Design review of a minibinder against a bacterial pyrophosphokinase

The starting design was an 89-residue minibinder, modelled with its β-sheet lying against the C-terminal region of bacterial 2-amino-4-hydroxy-6-hydroxymethyldihydropteridine pyrophosphokinase. All structures and binding outcomes here were computed, not measured.

Target: MSEKKTKSGCLPIGYRRGGAVQPRRGTILYHLGLGSNQGDRGGHIEKAVEFLQGCGRVLKRSAVYETTPLAMPGSGLFLNMVMALESQLAPADLLKKCKAHEATQGRDLENSHNRDRAIDIDILLAGDLVLSAPELIVPHPRLCERGFVLVPLFEIAPKLVHPLEKATVTQLLSRLQSKEKIVRLE

Starting design: MNLSQTIKIKLKKIKSAEELYDKILEKASEEVKKELEELKDDNVEDKLYIAVKDDESPVITVKKDDKVLLILASVDEEEGTLEIIIKLN

Computed backbone of the complex, before any changes:
């Protein structure tokens, strides 16, 4: 919805495209990571996005990336994406809903390798909130180590500031030393 | 072996996709420049230029053999610069 008309009927340009989205009052701007390495990986991700539309308003989503799992021999490649969700849910309530969705999608799957997942939904950031509870740590503790998170997060929020690192996503990605192979899909 | 470089280019100096890409090559280290030339996708120049014009943050990946070239670009409106991150894994 960034288009506007000028006097000559030209389409408006996006002159304030610094990537920053602002949540409405009374809501939290979440950044969520979605991943799947089993079955219909793309379908699992799209079902998770549809589920999350019921939890709030999806403001942005990245492309889907195919990534190599460095520590999971024998596993298929992951699909990963990141999205921005504006929600009235508190972090603990959103987590509960995400875990319920994951359980529903994973109940019919048995694997000898416990890392194969139909769908993973991670809370990466919740605005500027810093939470350190046994069941929920925000910002996600491994956010800054993971190219499969930082690359899609860069796509949708390059200037977003990590509340503990005090660094933008761009800066975190510049520092990243991971050897992950990350391929953008259309 | 991993290559990583961050490059900053002033936006008001850029008039075309070719000029943008030439500026990237000019600022790239010898190692990064070689990899960019070997792994160049046909659309990299245009994709980066479109990002400059539309103020988007493109992520471009090029896979060849066992290598993946990652090019990420973001406009810094306050500095009037395009920040470009180049990684090869």
């Amino acid at each position: 919805m960034s288009e506007k008309k000028t006097k000559s009927g030209c389409l408006p340009i996006g002159y304030r495209r610094g990537g920053a989205v602002q949540p409405r009052r009374g809501t939290i701007l979440y950044h969520l990571g979605l991943g799947s390495n089993q079955g219909d990986r793309g379908g699992h991700i799209e079902k998770a996005v549809e589920f999350l539309q019921g939890c709030g308003r999806v403001l942005k989503r990245s492309a889907v990336y195919e990534t190599t799992p460095l520590a999971m021999p024998g596993s298929g490649l992951f699909l990963n994406m990141v999205m921005a969700l504006e929600s009235q849910l508190a972090p603990a309530d959103l987590l509960k809903k995400c875990k319920a969705h994951e359980a529903t999608q994973g109940r019919d799957l048995e694997n000898s390798h416990n890392r194969d997942r139909a769908i993973d939904i991670d809370i990466l950031l919740a605005g500027d909130l810093v939470l350190s509870a046994p069941e929920l740590i925000v910002p996600h503790p491994r956010l800054c180590e993971r190219g499969f998170v930082l690359v899609p997060l860069f796509e949708i929020a390059p200037k977003l500031v990590h509340p503990l690192e005090k660094a933008t996503v761009t800066q975190l990605l510049s520092r990243l030393q991971s050897k992950e192979k990350i391929v953008r899909l259309e | 072996m991993n290559l990583s470089q961050t490059i900053k280019i002033k936006l008001k100096k850029i008039k075309s996709a070719e000029e943008l890409y030439d500026k990237i090559l000019e600022k790239a280290s010898e190692e990064v420049k070689k990899e960019l030339e070997e792994l160049k996708d046909d659309n990299v120049e245009d994709k980066l230029y479109i990002a400059v014009k539309d103020d988007e943050s493109p992520v471009i990946t090029v896979k060849k053999d066992d290598k993946v070239l990652l090019i990420l670009a973001s406009v810094d409106e306050e500095e009037g610069t395009l920040e470009i991150i180049i990684k090869l894994n």

Binder V59, L70, L72, S74 and I85 covered a largely nonpolar target patch comprising V151, F154, P158 and L173. Binder V59, T61 and D66 hydrogen-bonded along the target's K181–R184 segment, while binder K87 and N89 reached the backbone between target L173 and E180. Each variant was made from the best design so far, called the parent, and all substitutions were in the binder.

1. D55K/V59Q/N89S altered a loop residue grazing target R16–G18, a strand valine resting on target Y65, F154 and E155, and the terminal residue bonded to target E180. The variant was predicted to bind far more weakly, with no reliable placement. Polar glutamine may have suited the aromatic surface poorly, though the other substitutions could also have been responsible.

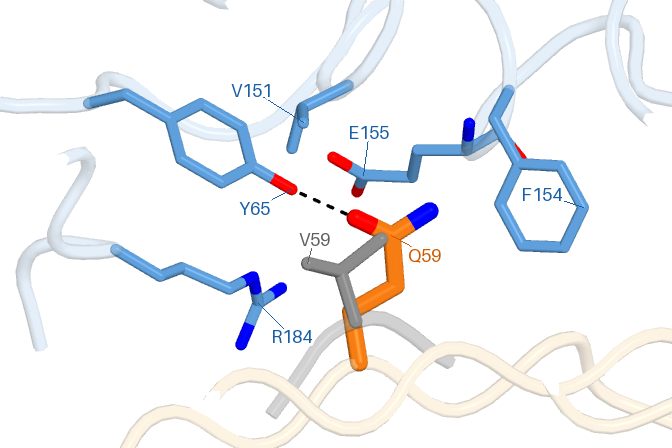
V59Q is shown with target Y65, V151, F154, E155 and R184, with the old side chain gray, the new one orange and target residues blue. Here and below, any dashes link polar atoms that lie close in one sampled model; the text counts only contacts that most of the models share.

2. T6I/L72F/D76M changed the strand 3 leucine lying against target V151, F154 and L173, plus residues near target S174 and K159. The predicted effect was strongly negative, and the complex could not be modelled with confidence. An aromatic ring at 72 may have crowded the patch.

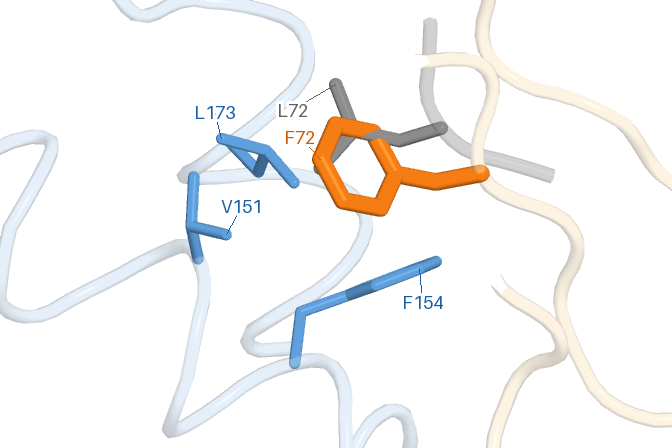
L72F is shown with target V151, F154 and L173.

3. N2W/A73L/I85R replaced residues brushing target K179 and F154, and the strand 4 isoleucine on target L173 and S174. It was predicted to impair binding severely. Binder W2 reached target V151 and L176, and R85 bonded to the target L173 backbone, but the binder shifted and lost contacts with target K181. Those additions perhaps could not repay the lost nonpolar packing at 85.

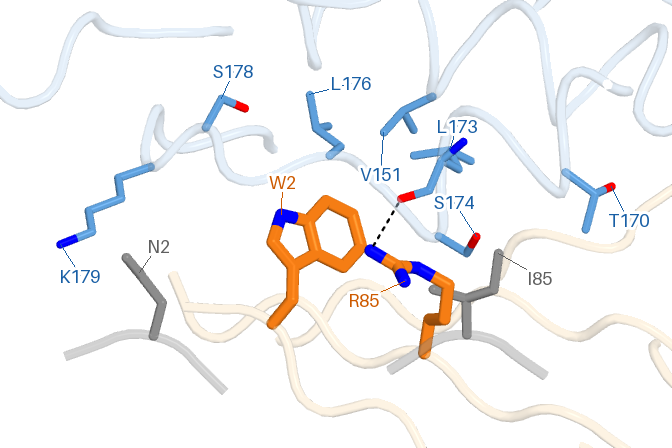
I85R and N2W are shown near target V151, L173, S174, L176 and K179.

4. D66G/L72A/S74M involved the backbone link to target K181, the central leucine, and a serine touching target F154, P158 and K159. Predicted binding was essentially unchanged, so the parent stayed. Binder G66 kept the link, which needed no side chain. A72 touched only target F154, while M74 lay against target F154, P158 and K159, suggesting that the leucine's bulk was dispensable in this combination.

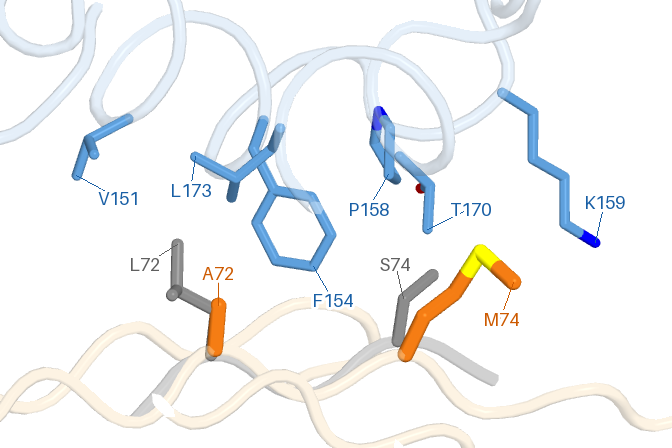
S74M and L72A are shown near target F154, P158, K159 and L173.

5. V75I/E77S/K87S changed residues hydrogen-bonded to target K159, to the target R17 backbone, and to the backbone of target L173 and L176, respectively. This variant was predicted to bind more weakly. Binder I75 kept its bond, but both serines lost theirs and the binder moved. They were probably too short to reach.

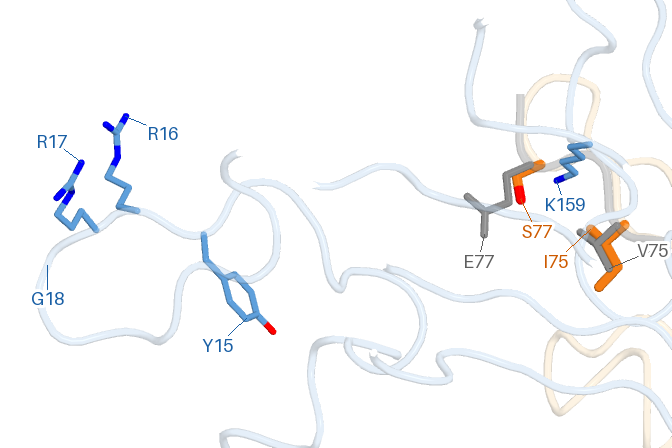
E77S and V75I are shown near target R17 and K159.

6. L72M/A73M/K87E altered the central leucine, its neighbor skimming target F154, and the lysine bonded to target L173 and L176. The predicted effect was sharply negative. Binder M72 kept the leucine's partners, but E87 lost the hydrogen bonds and N89 lost its bond to target E180. Glutamate cannot donate to backbone carbonyls as lysine does, making K87E the likeliest cause.

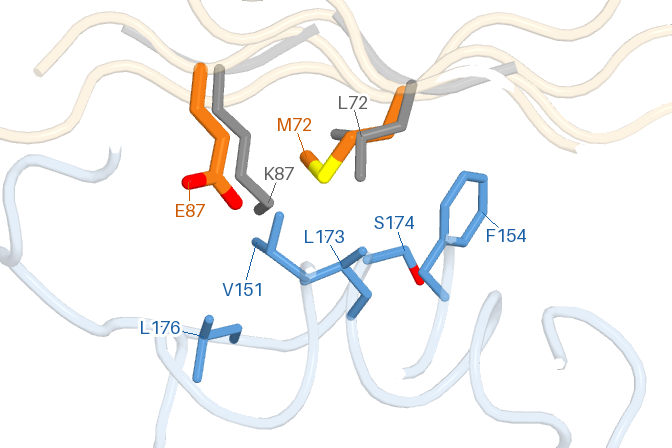
L72M and K87E are shown with target V151, F154, L173, S174 and L176.

7. D55G/P58G/L72A trimmed residues lightly touching target R16–G18 and F154, along with the central leucine. It was predicted to improve binding and became the parent. A72 again touched only target F154, but binder E56 now met target R16, S57 bonded to the target E155 backbone, and K63 reached target V183. Smaller residues and a more flexible loop may have let the sheet settle. L72A had brought no net gain in variant 4, so it could not be credited alone.

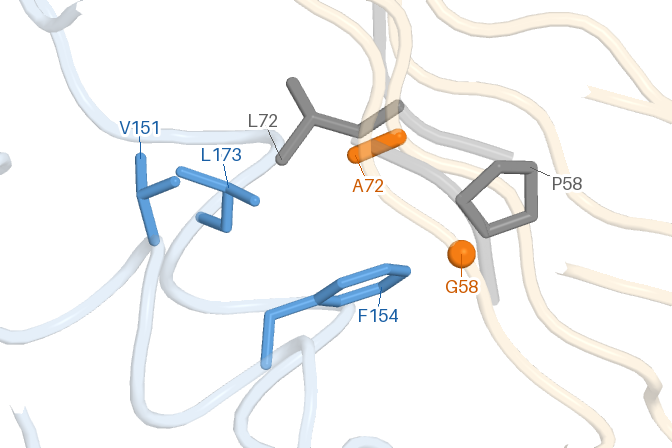
L72A and P58G are shown with target V151, F154 and L173.

8. S4N/K23A/S57T changed a strand 1 serine near target S174, a helix residue off the interface, and the loop serine on target E155 and P158. The predicted effect was neutral, and the parent was retained. Binder N4 bonded to the backbone of target S174 and L176, and T57 kept the serine's contacts. Loss of the binder E56 contact with target R16 may have offset any gain.

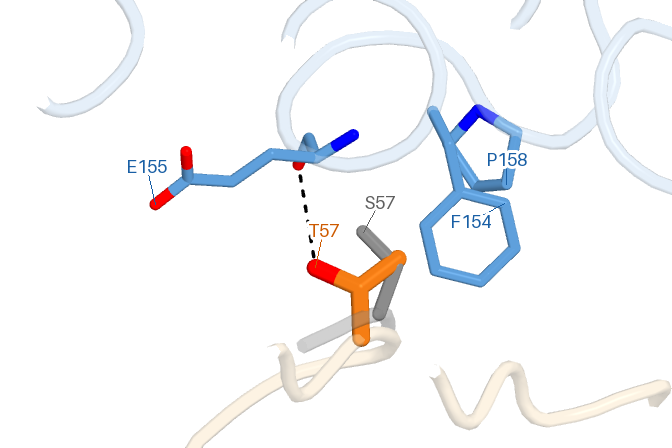
S57T is shown with target F154, E155 and P158.

9. K53H/A72G/S74G altered a loop lysine near target G14 and Y15 and removed two side chains resting on target F154. Binding was predicted to be much weaker. Both glycines only grazed that ring, and a new salt bridge from binder D76 to target K159 did not compensate. The glycines probably left F154 poorly covered and may have loosened the strand.

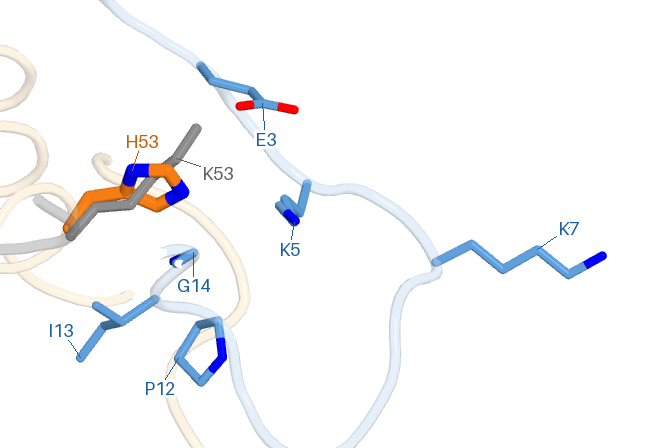
K53H is shown near target K5, P12, I13 and G14.

10. S4N/A73I/S74D changed residues with slight contact to target S174 and F154, plus the serine on target F154 and P158. Predicted binding stayed about level, leaving the parent in place. Binder D74 added a salt bridge to target K159 and a hydrogen bond to target T170, and N4 bonded to target L176. However, the binder shifted and E56 left target R16, possibly cancelling these gains.

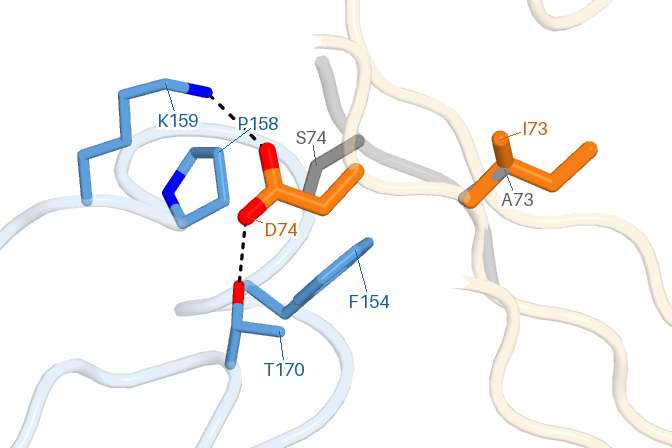
S74D and A73I are shown with target F154, P158, K159 and T170.

11. S4N/L39M/N43R combined the change near target S174 with two away from the interface. No appreciable effect on binding was predicted, and it was not carried forward. As in variant 8, binder N4 bonded to target S174 and L176 while E56 lost target R16, suggesting that S4N exchanged one contact for another.

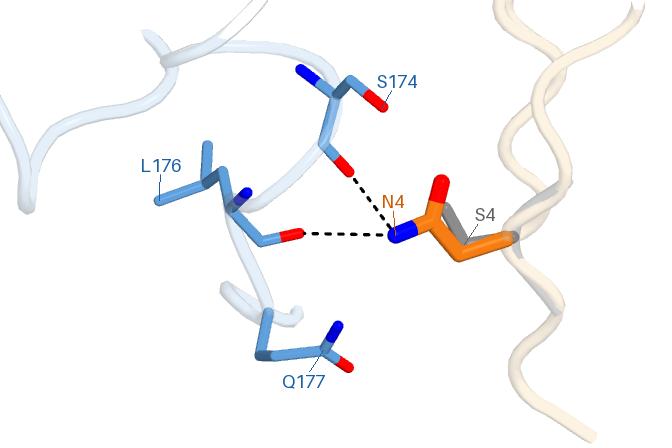
S4N is shown with target S174, L176 and Q177.

12. I14K/A72S/K87E replaced a loop residue on target I13, the alanine on target F154, and the lysine bonded to target L173 and L176. It was predicted to impair binding greatly, yielding no dependable complex. This echoed the K87E result in variant 6, although making the other two nonpolar contacts polar may also have mattered.

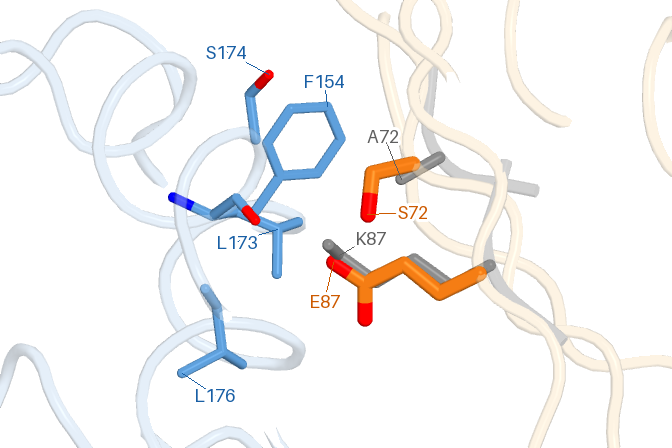
K87E and A72S are overlaid on the parent's pose, with target F154, L173, S174 and L176.

13. A72I/S74V/K87L placed branched nonpolar residues at two sites on target F154 and at the lysine reaching target L173 and L176. The predicted effect was heavily negative, with the binder's position left uncertain. Leucine could not supply the lysine's hydrogen bonds, and branching at 72 and 74 may have fitted poorly.

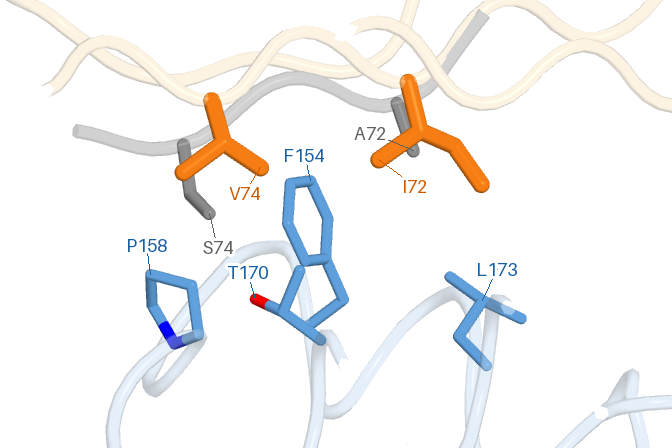
S74V and A72I are shown with target F154, P158, T170 and L173.

14. E56R/L82F/I85K changed residues contacting target R16, target I13, and target T170, L173 and S174, respectively. The variant was predicted to bind far more weakly, and no convincing pose emerged. Binder R56 may have been repelled by the arginine-rich target loop, while K85, like R85 earlier, put charge on a nonpolar contact.

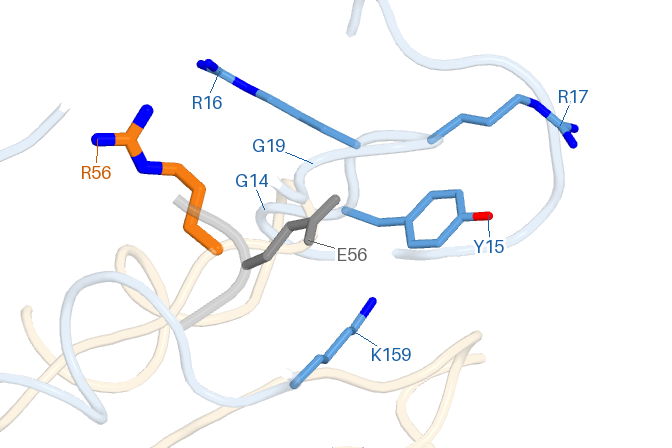
E56R is overlaid on the parent's pose, near target R16, R17 and K159.

15. K15A/K63A/I85M altered a lysine off the interface, another lying on target V183, and the isoleucine on target T170, L173 and S174. A large loss of binding was predicted. Binder A63 scarcely reached target V183, M85 traded target T170 for F154, and T6 lost its bond to target S174. Isoleucine's shape may have mattered at 85, though K63A was also a candidate.

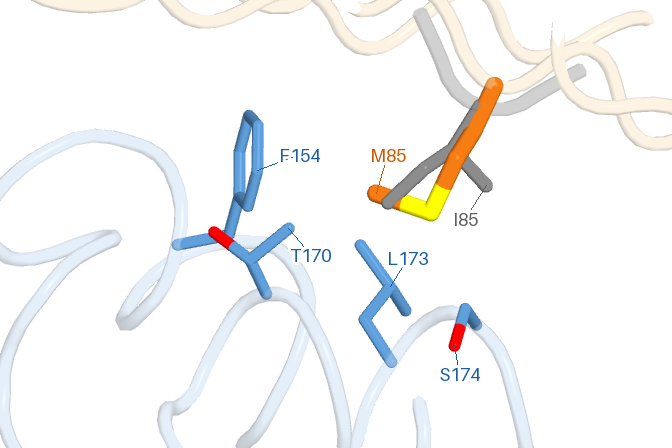
I85M is shown with target F154, T170, L173 and S174.

16. S4N/S74D/L82I changed the serine near target S174, the serine on target F154 and P158, and a strand 4 leucine touching target I13. It was predicted to bind more tightly and replaced the parent. The binder shifted, with N4 bonding to target S174 and L176 and D74 to target K159 and T170, while E56, S57 and I82 gave up contacts. Variant 10 differed only in having A73I instead of L82I, so either L82I helped or A73I had masked a gain. The contacts did not settle which.

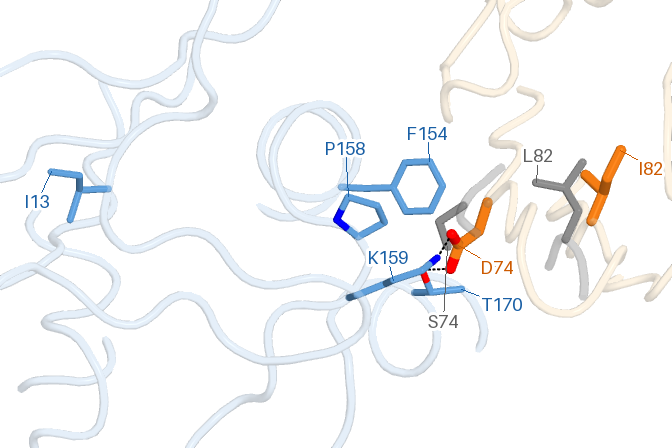
S74D and L82I are shown with target I13, F154, P158, K159 and T170.

Variant 16 was the best overall, carrying S4N/D55G/P58G/L72A/S74D/L82I. It was predicted to bind far more tightly than the start, with a confidently modelled interface.

Final design: MNLNQTIKIKLKKIKSAEELYDKILEKASEEVKKELEELKDDNVEDKLYIAVKDGESGVITVKKDDKVLLIAADVDEEEGTIEIIIKLN

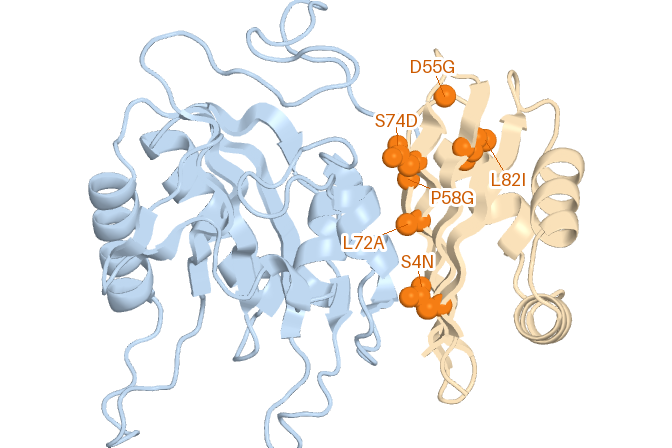
The final complex is shown with the target pale blue, the binder pale orange and side chains that differ from the start as orange spheres.

The predictions favored a sheet covering target V151, F154 and L173 with compact nonpolar side chains: binder V59, L70, A72 and I85. Polar contacts surrounded this patch, with binder K87 and N4 bonding to the target L173–L176 backbone, D74 pairing with target K159 and T170, and T61, D66 and N89 following target E180–R184. Every variant that replaced K87 or I85 was predicted to bind more weakly, so both appeared worth keeping. The predictions also argued against glutamine at binder 59, an aromatic or β-branched residue at 72, and glycines at both 72 and 74. Because substitutions always came in groups, these preferences remained inferences.